A helical minibinder against nickel-responsive regulator 1

Nickel-responsive regulator 1 belongs to the NikR family of metal-sensing transcription factors. The target chain is: MPILSFSVPEQMVEAMDEIQKTRGFSGRSELVRASIRLMFEDTKEKNSLKGPKNAILVVTHNEDNEESVTRLKHRFEEIVRTHIHNKITRNNCVELFLLEGDGPRVAAMTEAFQKDDGMKSVKLLTI

The site is a face of β-strands. It displays the hydrophobic Ile56, Val58, Ile84, Val94, Leu96, Leu98 and Leu125, together with polar and charged residues such as Asn54, Arg81, Asn86, Glu100 and Lys123.

The binder has 86 residues and meets this face with its first and third helices. It starts as: NSPARIMKRILKKLAKILLELLRGEVDDYEKTRAKLEKYEAQLEEFEENDGDDEDARNIYEAAVMVLAKAKELLAELEAEEAEAQQ

A model of the two together, with the target as the first chain:
């Protein structure tokens, strides 16, 4: 069994410790394995999107990440029917994208937001 | 049925209404308003009873945002119809 080491931001370490405690993982290795399995399941679901789709993409982030959201929105602007944004607090901005477009592009947009470390939560709901 | 699943269902229904309004596919504004009021009541129940589930709360906030936008657009369409009948 290989031993690997990774560099992660301090705030992510805090999140990992909280998740491990609340979800009952026996250690960081168990958490990492569970997280990777969840990622494989998510990838399979996104790869099943076909043809024209309507979807809702909900993203939460801190105020400091507004430029990243704007850049990602422009990258996928052709599938964004409307964009609604609300700043609940400086640390909880909610973006809602009503999407209408090709399924693979919807999946690509979702993945681009998921890969951005500045996004706290990214949820895709097909309609 | 978890609170998050209930909120996702409401969000999906509201988003469908908003999409129909944006496409100009709504022809019965009173029926649409009644639907929006029904969903608004359900969101108020969530705030009173299920507010501690963070996953559900984030979806709830999105649903409130969609509801507000749908009500705004519907009011604009109702006003345009009233002017056209003068």
């Amino acid at each position: 069994m290989p031993i690997l080491s990774f560099s992660v931001p301090e705030q992510m370490v805090e999140a990992m410790d909280e998740i491990q405690k609340t979800r009952g993982f026996s250690g960081r290795s168990e958490l990492v394995r569970a997280s990777i399995r969840l990622m494989f399941e998510d990838t399979k679901e996104k790869n099943s999107l076909k043809g024209p789709k309507n979807a809702i993409l909900v993203v939460t982030h801190n105020e400091d990440n507004e430029e990243s959201v704007t850049r990602l929105k422009h990258r996928f602007e052709e599938i964004v029917r409307t964009h609604i944004h609300n700043k609940i607090t400086r640390n909880n901005c909610v973006e809602l994208f009503l999407l209408e477009g090709d399924g693979p592009r919807v999946a690509a947009m979702t993945e681009a937001f998921q890969k951005d470390d500045g996004m706290k939560s990214v949820k895709l709901l097909t309609i | 049925n978890s609170p998050a699943r209930i909120m996702k269902r409401i969000l999906k229904k509201l988003a469908k209404i908003l999409l129909e309004l944006l496409r100009g596919e709504v022809d019965d504004y009173e029926k649409t308003r009644a639907k929006l009021e029904k969903y608004e009541a359900q969101l108020e129940e969530f705030e009173e009873n299920d507010g501690d589930d963070e996953d559900a709360r984030n979806i709830y906030e999105a649903a409130v945002m969609v509801l507000a936008k749908a009500k705004e657009l519907l009011a604009e369409l109702e006003a345009e119809e009233a002017e056209a009948q003068q």

All structures and outcomes here are computed, and none has been tested in the laboratory. Each step edits the best design so far, called the template, and is judged against it.

The first step combines I59Q and K69V in the third helix, and predicted affinity is much lower. In the template, the binder's Ile59 grazes the target's Lys123, while its Lys69 rests against Ile84. The variant has no reliable docked structure. Valine is shorter than lysine and less suited to a helix, so it may fail to reach Ile84, but the glutamine could also be responsible.

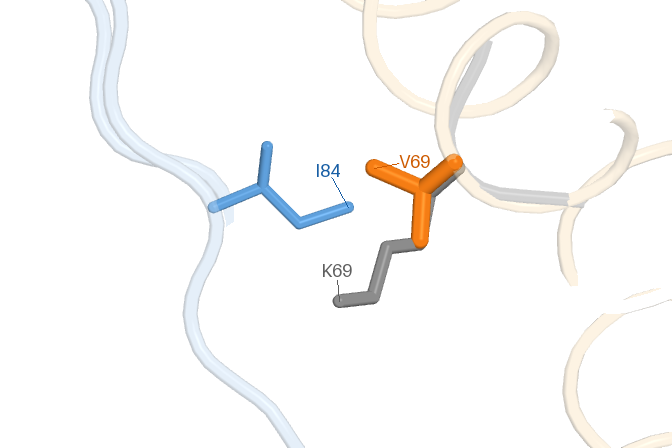
K69V near the target's Ile84, with the variant laid onto the template's pose, the old side chain gray, the new one orange and target residues blue. Throughout, dashed lines are the polar contacts of just the one model drawn; only those that persist from model to model count as bonds in the text.

A15M with E61A is also predicted to bind far worse. The binder's Ala15, in the first helix, sits against the target's Ile56, and Glu61, in the third, only brushes Ile88. The variant cannot be placed with confidence. One plausible reading is that methionine needs more room than the alanine site offers, although the edits are not separated.

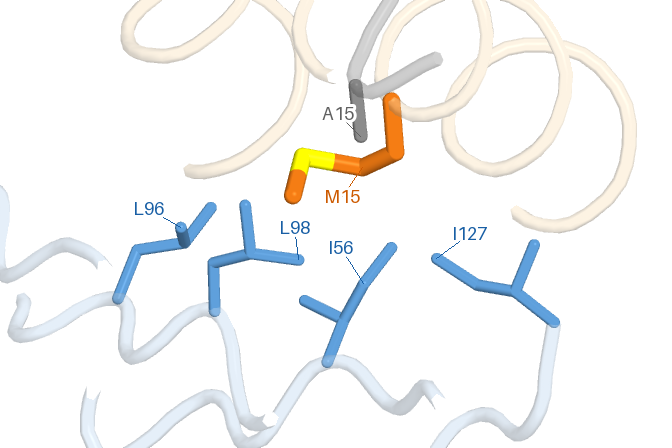
A15M with the target's Ile56, Leu96, Leu98 and Ile127.

The pair D55E and A75V, both in the third helix, is expected to reduce affinity. The binder's Asp55 forms a salt bridge with the target's Lys123, whereas the longer glutamate hardly meets that lysine. Position 75 makes no lasting target contact with either side chain. The missing bridge may matter, but so may an effect of valine on the helix.

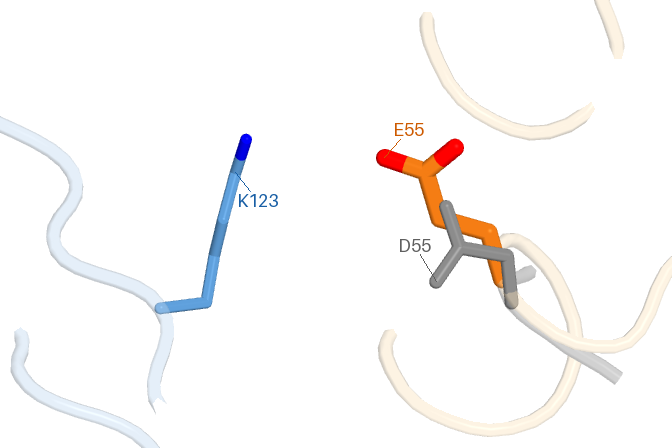
D55E beside the target's Lys123.

With L22Y and M65L, the design comes out behind in the prediction. In the first helix, tyrosine keeps Leu22's backbone hydrogen bond to the target's Arg81 and its contact with Thr82, but trades packing on Arg81 for Leu98. In the third, Met65 lies across the target's Ile84, His85, Asn86 and Val94, and the shorter, branched leucine misses His85. Either change in fit could account for the decline.

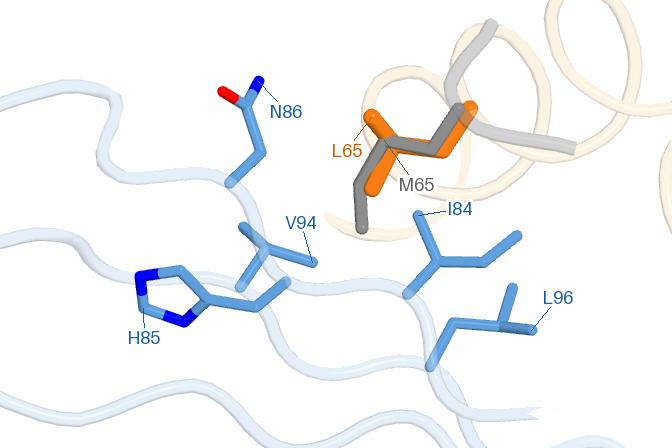
M65L among the target's Ile84, His85, Asn86, Val94 and Leu96.

The next step, I59K with M65D, lowers predicted affinity. Lysine at binder position 59 gives up the light touch on the target's Lys123, whose charge it shares. Aspartate at 65 hydrogen-bonds to the target's Asn86 and still meets Ile84, but leaves His85 and Val94. The binder's Asp55 also loses its salt bridge, and Ala62 its contact with Val58. The new hydrogen bond appears to be poor compensation for these losses.

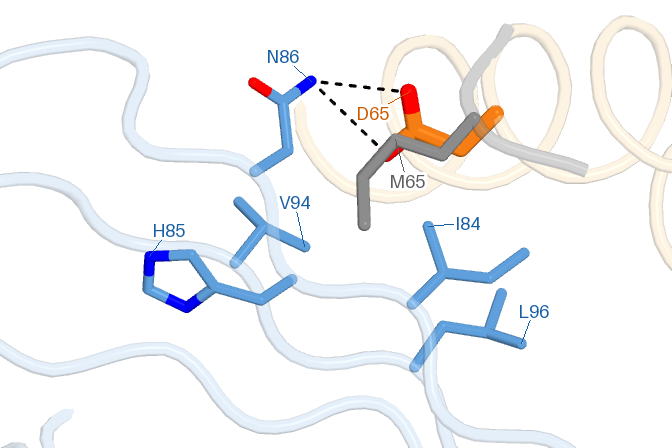
M65D with the target's Ile84, His85, Asn86, Val94 and Leu96.

K69W, made alone, is expected to reduce affinity sharply. It replaces the flexible lysine that lies on the target's Ile84 with a rigid indole, and no dependable binding mode emerges. A hydrophobic neighbor does not guarantee room for a large ring. As the valine variant also fared badly, the position may prefer a long, slender side chain.

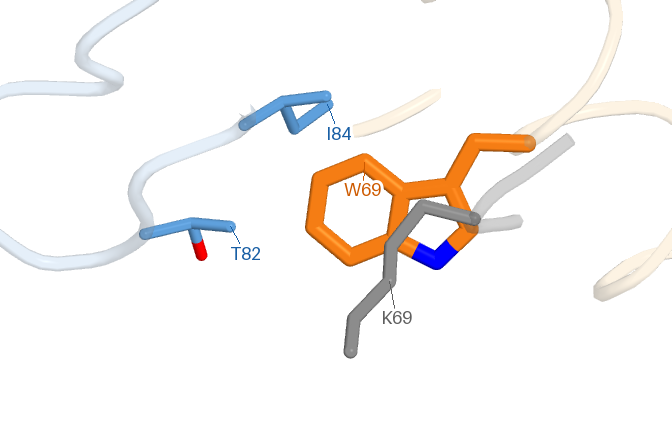
K69W near the target's Thr82 and Ile84.

For L18S and R23K, both in the first helix, the prediction is much weaker binding. The binder's Leu18 covers the target's Leu98, and Arg23 both hydrogen-bonds to Asn54 and forms a salt bridge with Glu100. The variant's position on the target is uncertain. Serine removes hydrophobic surface, while lysine keeps the charge but lacks the broad guanidinium group that can serve several partners. Either could be costly.

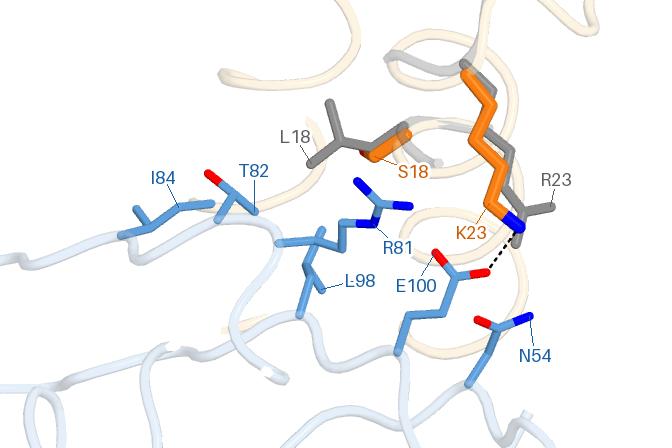
R23K and L18S with the target's Asn54, Arg81, Thr82, Ile84, Leu98 and Glu100.

L11M together with R23H falls far behind in the prediction. The binder's Leu11, in the first helix, nestles against the target's Ile56 and Leu125. Methionine preserves its hydrophobicity but changes its shape, and histidine at 23, short and mostly neutral, is a poor replacement in a salt bridge to Glu100. Without a trustworthy structure of the variant, neither explanation can be confirmed.

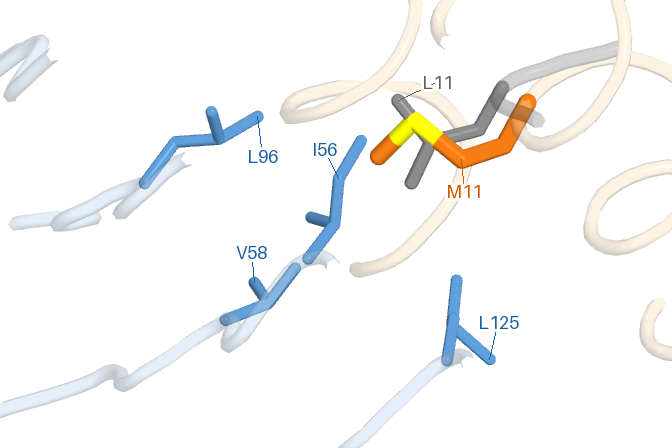
L11M among the target's Ile56, Val58, Leu96 and Leu125.

The single edit A62I, in the third helix, is predicted to bind worse. Alanine and isoleucine both touch the target's Val58. Elsewhere the binder's Ala15 gains contact with Ile127, but Asp55 loses its bridge to Lys123 and Met65 slips off His85. The extra bulk probably shifts the helix at its neighbors' expense.

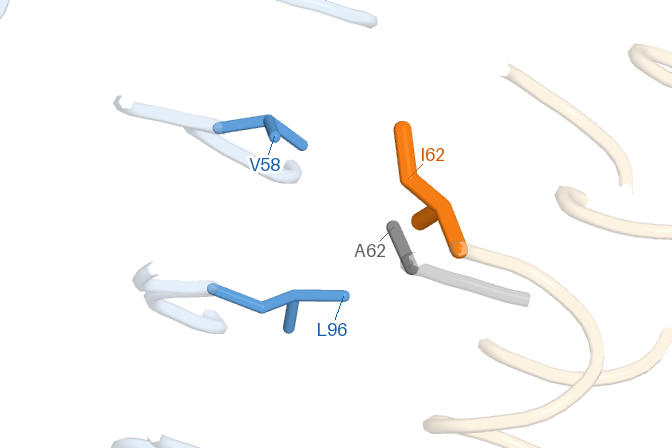
A62I against the target's Val58 and Leu96.

K12R with K16R, in the first helix, is expected to enhance affinity. The binder's Arg12 keeps the lysine's hydrogen bond to the backbone of the target's Thr126 and adds packing on Ile127, which Arg16 now touches more lightly than Lys16 did. Charge is unchanged, so arginine's reach and flat end may suit the target's C-terminus, though neither edit can be credited alone. This design becomes the template.

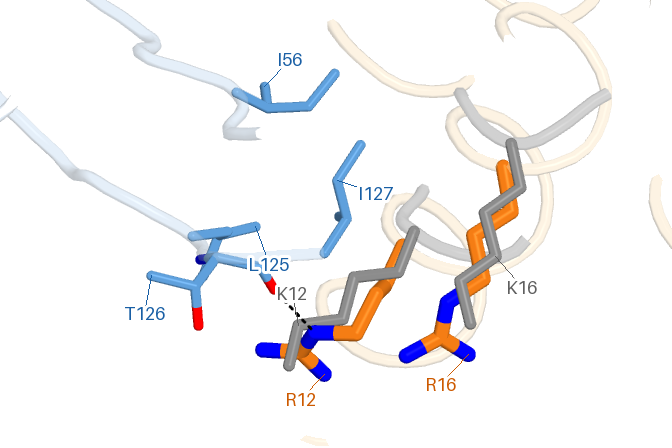
K12R and K16R with the target's Ile56, Leu125, Thr126 and Ile127.

On this template, L22T with R23F gives a far lower predicted affinity. The binder's Leu22 had rested on the target's Arg81, and Arg23 had engaged Asn54 and Glu100. No convincing complex is obtained. Phenylalanine can supply neither of arginine's polar interactions, and threonine offers less packing surface than leucine, so both may contribute.

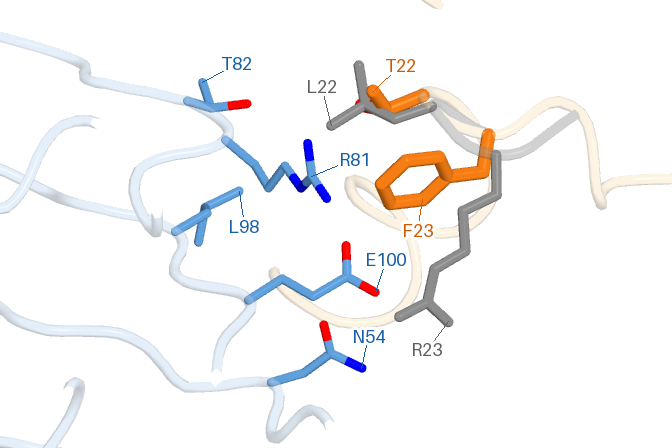
R23F and L22T with the target's Asn54, Arg81, Thr82, Leu98 and Glu100.

L11K by itself is predicted to bind much worse. A charged side chain now replaces the leucine that met the target's Ile56 and Leu125, and the docking becomes unreliable. The likely cause is the cost of stripping water from an ammonium group in a hydrophobic patch that offers no opposite charge.

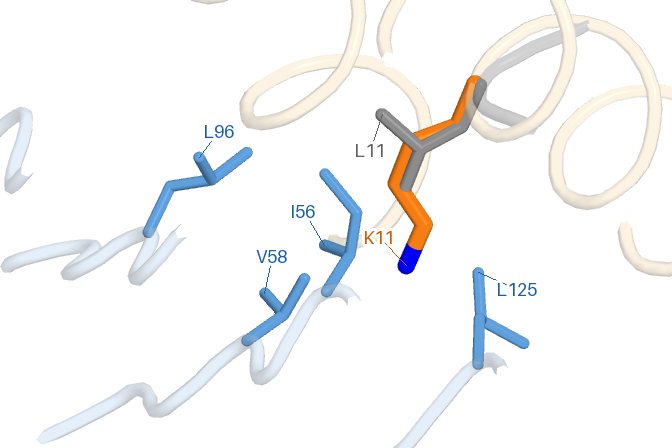
L11K, laid onto the template's pose, among the target's Ile56, Val58, Leu96 and Leu125.

With A15G, the design comes out far ahead in the prediction. The binder's Ala15 had pressed on the target's Ile56 and Ile127, whereas glycine only skims these and Leu98. Meanwhile the binder's Arg12 gains packing on Leu125, and Leu22 regains a contact with Thr82 seen in the starting design. Glycine usually destabilizes a helix, but removing the methyl group here may let the first helix settle better on the sheet, consistent with the poor showing of the methionine variant. Gly15 joins the two arginines in the template.

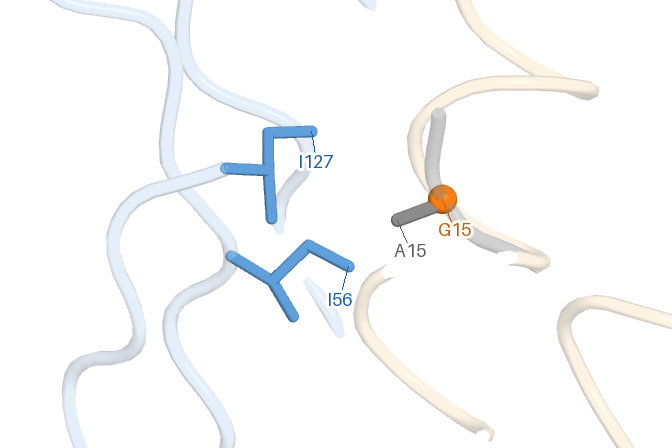
A15G beside the target's Ile56 and Ile127.

The step E61I leaves predicted affinity about the same. The binder's Glu61 lightly touches the target's Ile88 and Val94, and isoleucine packs properly on Val94. This added hydrophobic contact brings no clear return, perhaps because it lies at the margin of the interface. The template keeps glutamate.

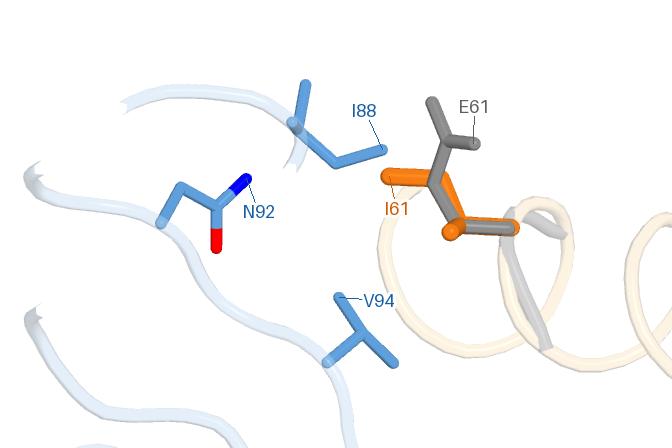
E61I near the target's Ile88, Asn92 and Val94.

G15A combined with A34Q is expected to reduce affinity greatly. Alanine at binder position 15 again bears on the target's Ile56, while position 34, in the second helix, stays clear of the target before and after. The returning methyl group is the likelier cause, since glycine alone produced a large predicted gain, but an indirect effect of glutamine remains possible.

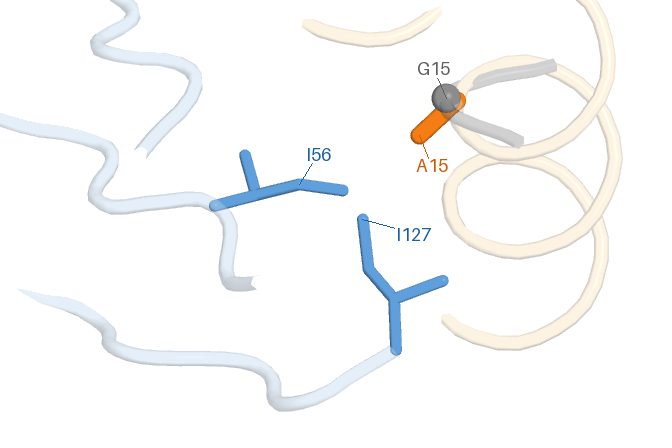
G15A with the target's Ile56 and Ile127.

Predicted affinity is lower for L19H with R23H, in the first helix. The binder's Leu19 packs on the target's Asn54 and Leu98; histidine hydrogen-bonds to Asn54 and meets Glu100, but abandons Leu98. His23 replaces the salt bridge to Glu100 with a hydrogen bond and loses Asn54, though it also removes a positive charge from near the target's Arg81. Elsewhere the binder's Leu22 leaves Thr82, and its Lys8 approaches the like-charged Lys123. The new polar contacts seem not to make up for the lost packing and charge pairing.

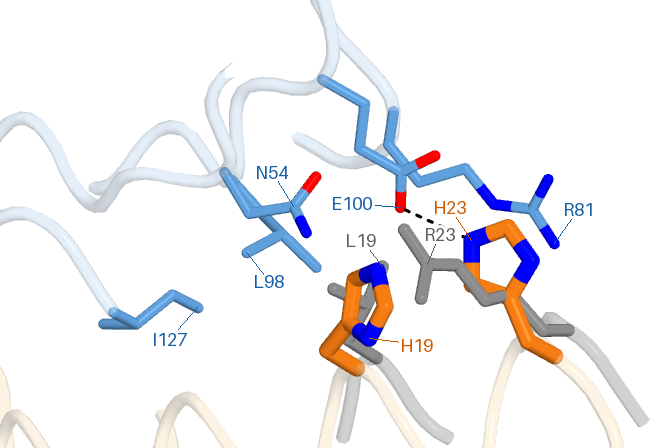
L19H and R23H with the target's Asn54, Arg81, Leu98, Glu100 and Ile127.

D55E, this time alone, makes no appreciable difference to predicted affinity. Glutamate retains the salt bridge to the target's Lys123 and also packs against it, while the binder's Leu11 loses touch with Leu125. Either acid thus seems to serve here. The earlier decline may have come from A75V or from the different template. Asp55 stays.

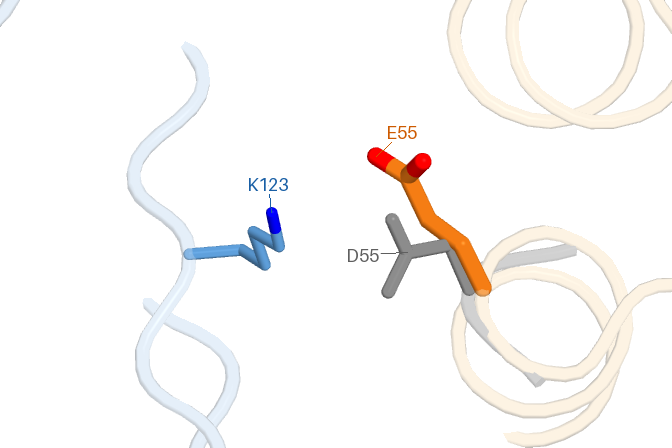
D55E and the target's Lys123.

G15A paired with E80R is predicted to bind worse. Binder position 80, in the third helix, has no persistent target contact with either residue. Ala15 once more packs on the target's Ile56, and the binder's Arg12 and Leu22 lose Leu125 and Thr82, the very contacts gained with glycine. This supports the idea that the methyl group impedes seating of the helix. The contacts do not explain why the decline is smaller than with A34Q.

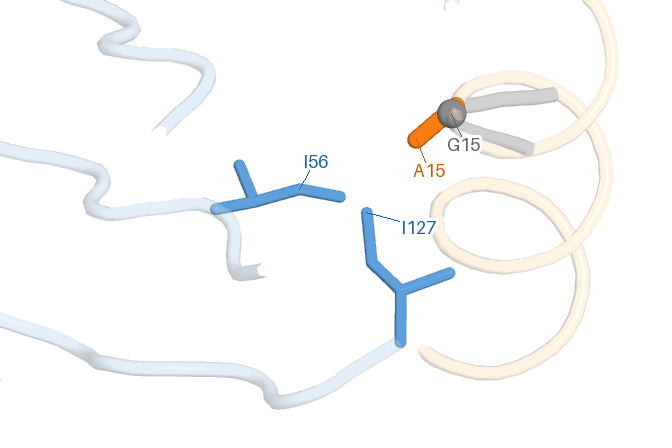
G15A next to the target's Ile56 and Ile127.

The best design overall carries K12R, A15G and K16R. It is predicted to bind far better than the starting design, with a confidently modelled interface, and its sequence is: NSPARIMKRILRKLGRILLELLRGEVDDYEKTRAKLEKYEAQLEEFEENDGDDEDARNIYEAAVMVLAKAKELLAELEAEEAEAQQ

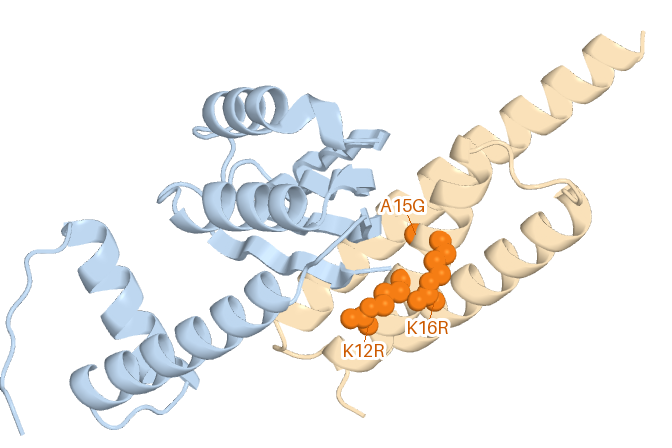
The final complex, with the target pale blue, the binder pale orange and the side chains that differ from the start as orange spheres.

The predictions favor a binder whose first helix lays hydrophobic side chains on the strands while leaving room at position 15, where glycine is preferred to alanine. The binder's Leu11 covers the target's Ile56 and Leu125, and Leu18 and Leu19 cover Leu98, with Leu22 on Arg81 and Thr82. Arginines at 12 and 16 are favored as a pair along the target's residues 125 to 127. Arg23 links the target's Asn54 and Glu100, and every variant replacing it has lower predicted affinity, though each carries another edit.

In the third helix, the predictions favor an acid at 55 for the target's Lys123, a small residue at 62 over Val58, and long, flexible side chains, Met65 and Lys69, on Ile84. The case for Met65, like those for Leu18, Leu19 and Leu22, rests on paired edits. Position 61 accepts glutamate or isoleucine. The clearest things to avoid are a positive charge at 11, added bulk at 15 or 62, and a large aromatic ring at 69. On this face, the modelled gains appear to come from a closer fit of the whole helix more than from larger hydrophobic side chains.